Side-chain changes in a nanobody modeled against an FMN reductase

The starting design was a 120-residue nanobody (VHH), modeled against the C-terminal region of an NADPH-dependent FMN reductase sequence from Pseudomonadota. All structures and binding effects described here were predicted, not measured.

Target: MKTLLFVYASQSGHTHALVTAAAAAAGGEDNVAVRVLPALQAGIDDLLACQALVLATPENFGYMAGALKDFLDRTFYPAQGKVEGLPYAVIISAGNDGQGALTAIRRIASGYPLHEALPPLLVKGEVTPQVLAEAAELGATLAAALSIGML

Starting design: ELQLVESGGGLVQAGGSLTVSCAASGRVRETFNSGWSRQAPGKERELVAGISGGGEKTYADTVKGRFTISRDNAKNTLYLQMNSLKPEDTAMYYCAALARSLAGNPGLYWGQGTQVTVSG

Numbering runs sequentially along each chain and follows no antibody scheme. The target offered a mostly hydrophobic surface: a loop carrying L118 and P119, a helix presenting E137, T141, A144, A145 and I148, and a tail of G149, M150 and L151.

The binder's CDR3 covered much of this surface. Its L98 lay against target L118 and A145, R100 against P119, A96 against M150, and L108 against A144 and I148. Binder P106 touched target L118 and T141 and made a backbone hydrogen bond to T141. In CDR1, F32 rested on target L118 and P119, while N33 touched M150 and hydrogen-bonded to its backbone. Framework residues L47 and W110 both met target I148.

1. The first step paired R100Y with G107M, and the variant was predicted to come out behind the running best, then the starting design. In CDR3, R100 had rested on target P119, while G107 only grazed target T141. The variant could not be placed reliably, so its contacts were unknown. Replacing glycine adds bulk and restricts the backbone, which may have disturbed the loop, but neither mutation was tested alone.

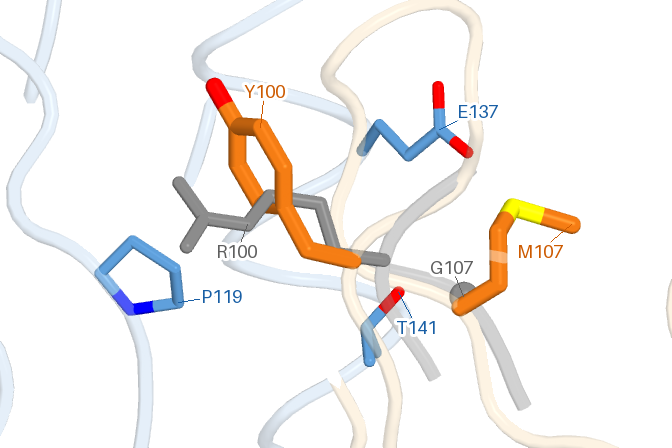
R100Y and G107M near target P119, E137 and T141, with old side chains in gray, new ones in orange and target residues in blue. Here and below, any dashes link polar atoms that lie close in one sampled model; the text goes by what most predictions agree on, which may be fewer bonds.

2. Modeling suggested that N33D with G107V loosened binding relative to the running best. Binder N33 had hydrogen-bonded to the backbone of target M150, and no dependable pose showed what replaced that bond. Aspartate lacks asparagine's side-chain donor and adds a negative charge, a possible mismatch for the tail. The loss of G107, shared with the previous step, could equally have been responsible.

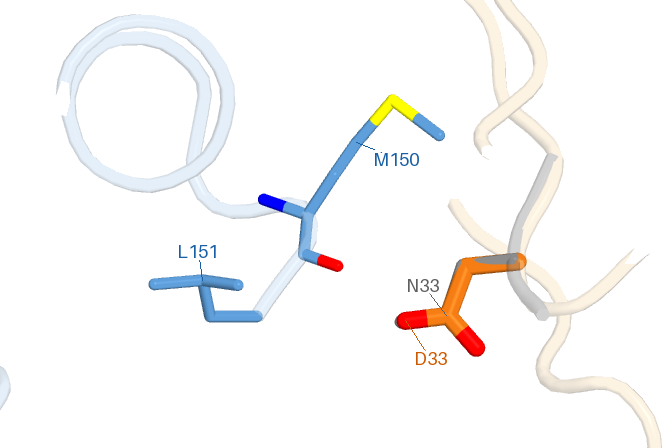
N33D near target M150 and L151, with the variant laid onto the earlier design's pose.

3. Next came N33L with L98D, predicted to bind far more loosely than the running best. The binding geometry was uncertain. Leucine could not supply N33's side-chain hydrogen bond to target M150, and aspartate put a charge where L98 had met the nonpolar target residues L118 and A145. Either change might have been costly.

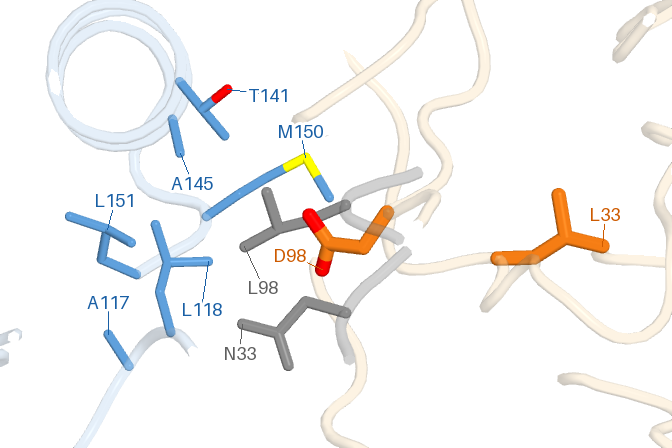
L98D and N33L, overlaid on the earlier design's pose, near target L118, A145 and M150.

4. The L98V variant's computed binding underperformed the running best. No trustworthy pose emerged, but this single mutation isolated the CDR3 position. Valine is hydrophobic like leucine, yet it is shorter and branches next to the backbone, so it probably filled the space beside target L118 and A145 less well.

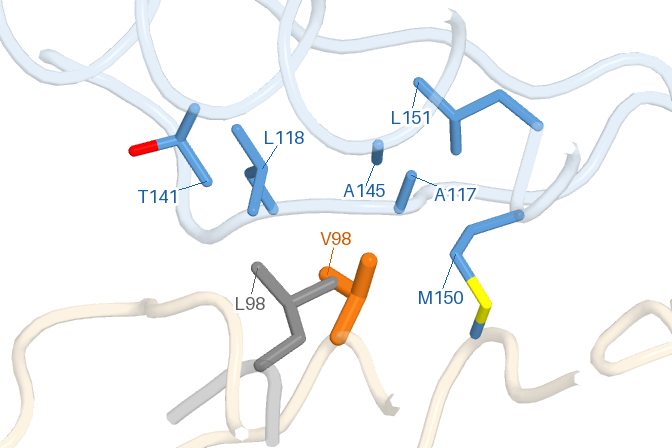
L98V with target L118, T141 and A145 nearby.

5. The binder carrying L98R was predicted to underperform the running best by a wide margin. Arginine has ample length, but its charged tip is expensive to remove from water. Although the complex could not be modeled with confidence, the result suggested that length without nonpolar character did not suit target L118 and A145.

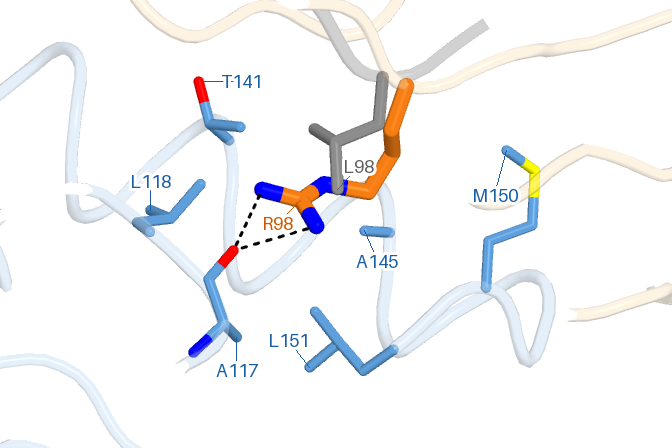
L98R with target L118, A145 and M150 nearby.

6. L98A was expected to come out far behind the running best. Alanine removed most of the side chain that had touched target L118 and A145, and again no reliable pose resulted. The order of leucine, then valine, then alanine was consistent with a growing penalty as hydrophobic volume was taken away.

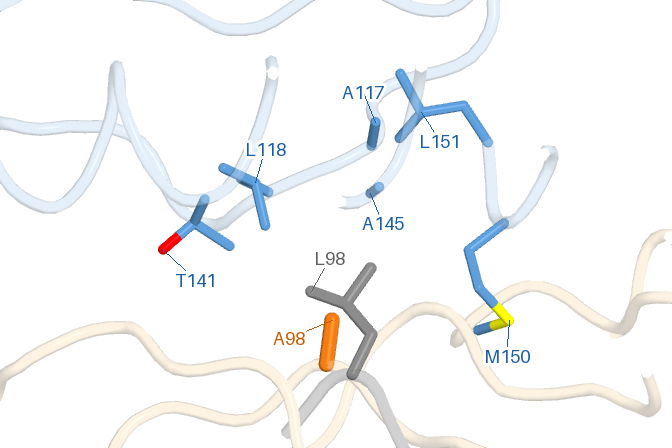
L98A with target A117, L118 and A145 nearby.

7. The modeled complex suggested that N33K greatly tightened binding, and this variant became the running best. In CDR1, K33 still lay against target M150 but lacked asparagine's hydrogen bond, so the contacts alone did not explain the gain. Lysine's long hydrocarbon stem may have suited methionine, and its positive charge may have favored the end of the modeled target chain.

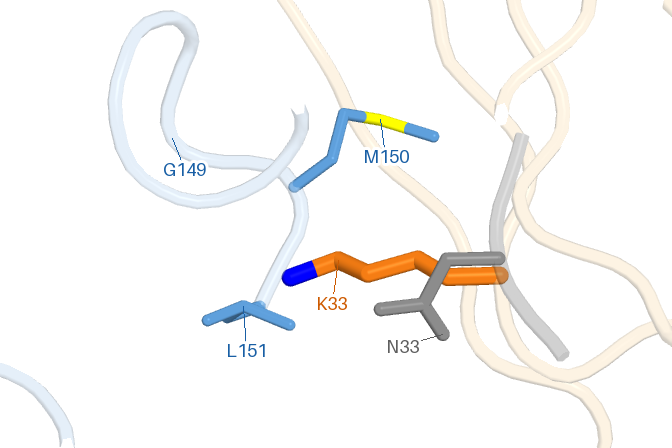
N33K beside target G149, M150 and L151.

8. With K33 in place, S52T plus N105I was predicted to be about indistinguishable from the running best, and neither was kept. Position 52, in CDR2, made no consistent target contact with either side chain. In CDR3, N105 had touched and hydrogen-bonded to target E137, whereas I105 kept only the packing. That hydrogen bond appeared dispensable, unless something else offset its loss.

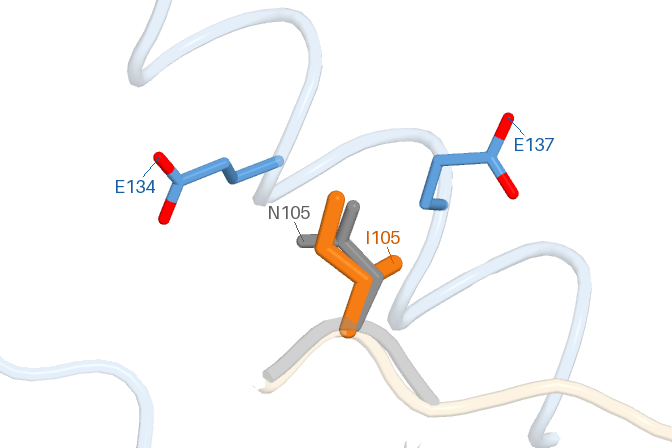
N105I beside target E134 and E137.

9. The L108V variant's predicted binding fell short of the running best. In CDR3, L108 had spanned target A144 and I148, a helical turn apart. V108 touched A144 and A145 instead. Trading contact with a large isoleucine for contact with a small alanine probably buried less hydrophobic surface.

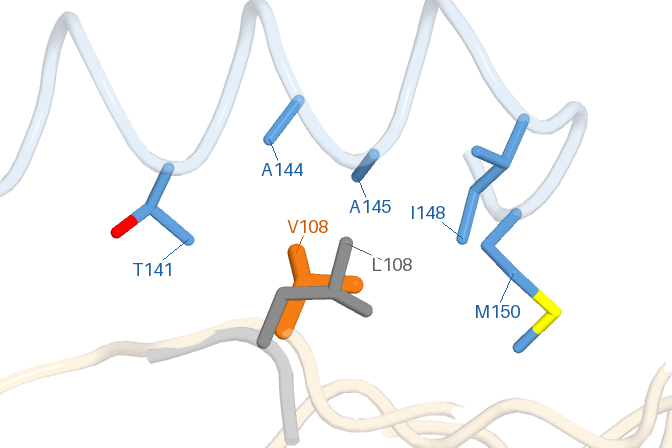
L108V beside target A144, A145 and I148.

10. The binder carrying R100V and N105I outperformed the running best in predicted binding, and both mutations were carried forward. V100 kept the contact with target P119, I105 lay against target E137 without the hydrogen bond, and binder P106 gained packing on target T141 relative to the running best. A compact nonpolar residue plausibly suited the proline ring better than arginine did. The level result in step 8 also pointed toward R100V, but that mutation was never tested alone.

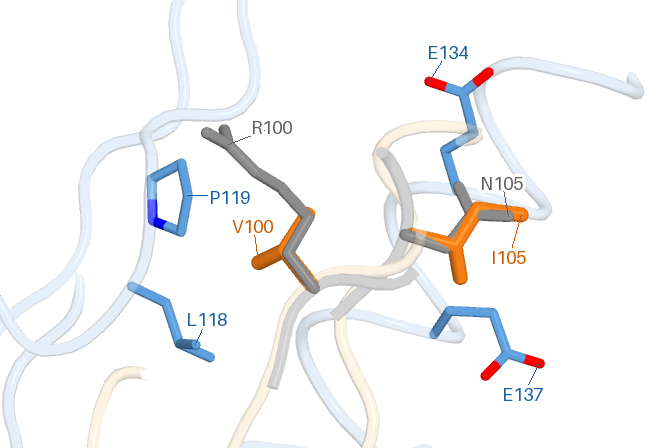
N105I and R100V near target L118, P119 and E137.

11. S34A together with L98A was expected to finish far behind the running best. S34, in CDR1, had only brushed target M150, whereas L98 had packed against target L118 and A145. The variant's placement was unresolved. Because L98A alone had caused a large drop in step 6, it was the likely cause here too.

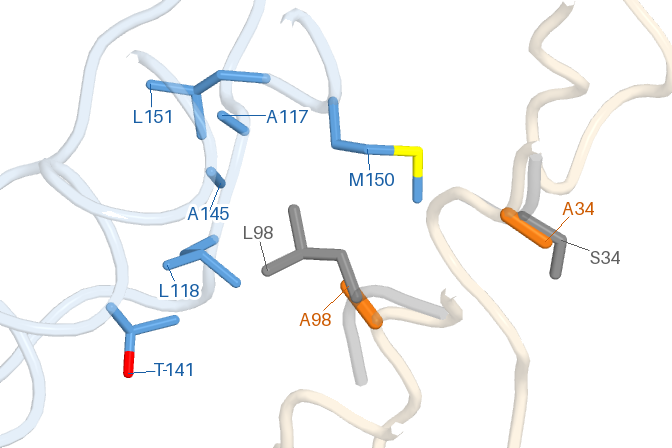
L98A and S34A, superimposed on the earlier design's pose, near target L118, A145 and M150.

12. The modeled complex indicated that F32L with T58M tightened binding, and the pair joined the running best. In CDR1, L32 kept phenylalanine's contact with target L118 but gave up P119, while neighboring K33 gained a hydrogen bond to the backbone of target L151. Position 58, in CDR2, had no stable target contact before or after. The smaller leucine may have let CDR1 settle against the tail, although the two mutations were not separated.

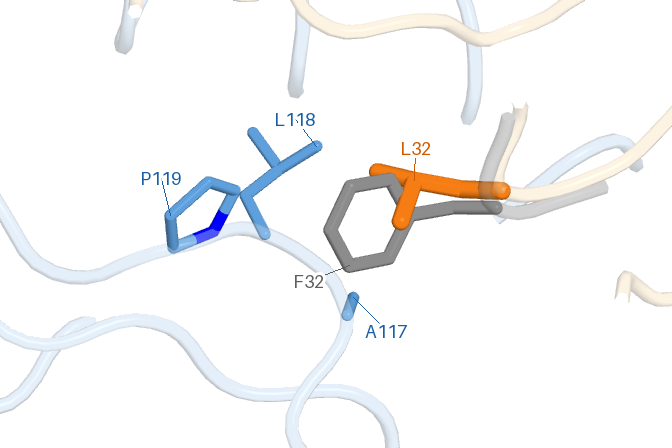
F32L beside target A117, L118 and P119.

13. A96T was computed to bind about as tightly as the running best and was not kept. Threonine, like alanine, touched target M150 from the base of CDR3. Elsewhere, binder E44 gained a hydrogen bond to target N31, and binder L98 lost its contact with target A145. These changes may have canceled, or each may have mattered little.

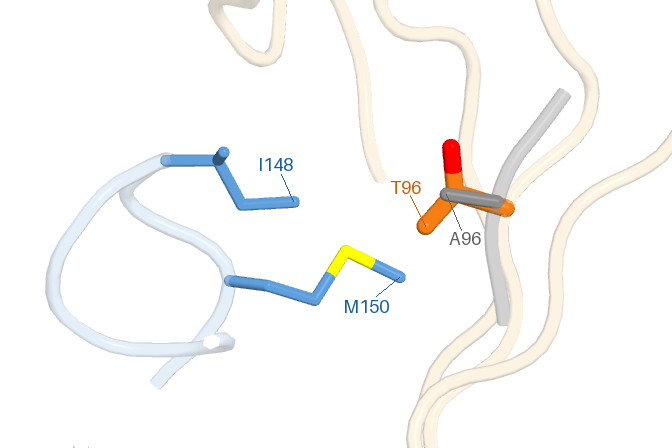
A96T beside target I148 and M150.

14. The variant with S34Y and L108Y underperformed the running best in modeled binding. Y34, like serine, scarcely reached target M150. Y108 retained target A144 and I148 and added A145 and M150, but binder L98 lost A145 and binder W110 lost I148. The larger ring may have gained its contacts by displacing its neighbors, though a cost from S34Y could not be excluded.

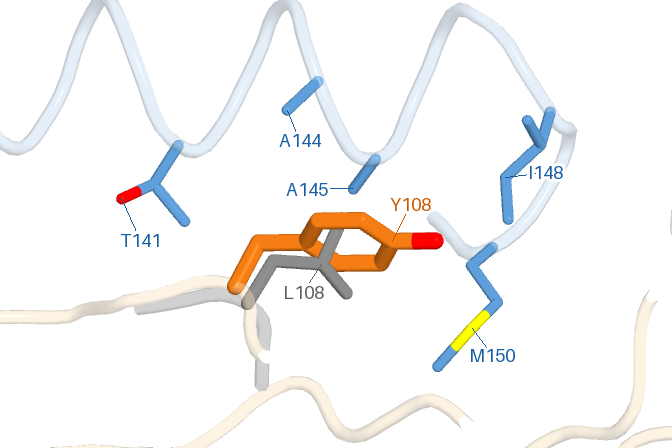
L108Y beside target A144, A145, I148 and M150.

15. The binder carrying S34T roughly matched the running best in predicted binding, and the mutation was not kept. Serine and threonine both only skimmed target M150, so the extra methyl group apparently found little to engage.

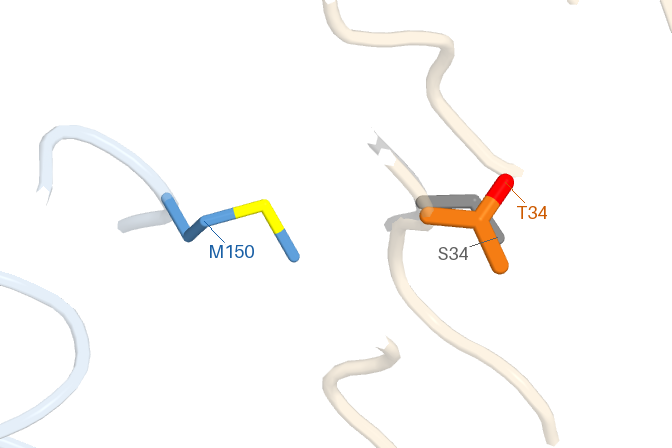
S34T beside target M150.

The best design overall came from step 12 and carried F32L, N33K, T58M, R100V and N105I. It was predicted to bind far better than the starting design, with a confidently modeled interface.

Final design: ELQLVESGGGLVQAGGSLTVSCAASGRVRETLKSGWSRQAPGKERELVAGISGGGEKMYADTVKGRFTISRDNAKNTLYLQMNSLKPEDTAMYYCAALAVSLAGIPGLYWGQGTQVTVSG

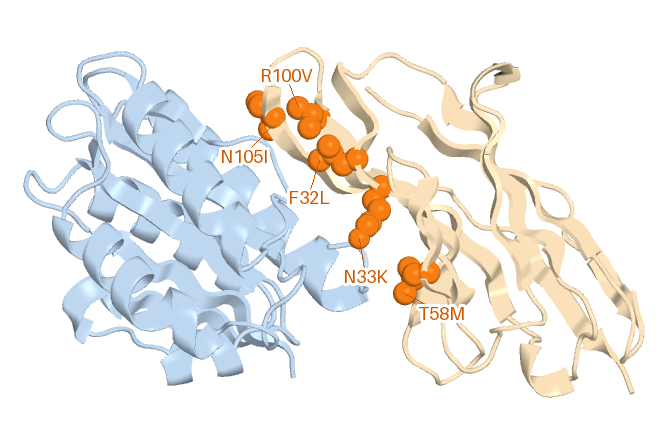
The whole final complex, with the target in pale blue, the binder in pale orange and side chains that differ from the start as orange spheres.

For this target, the predictions favored a largely hydrophobic CDR3 with closely fitted side chains: leucine at 98 against target L118 and A145, and leucine at 108 against target A144 and I148. Binder P106, L47 and W110 supplied further contacts but were never varied. Lysine at binder position 33, beside the target's tail, gave the clearest single gain. Aliphatic residues at 32, 100 and 105 were favored within paired mutations, while 34 and 96 tolerated threonine without benefit. The predictions argued against shrinking or charging position 98 and against shortening 108. Less certainly, because those mutations came in pairs, they also disfavored tyrosine at 108 and replacement of G107.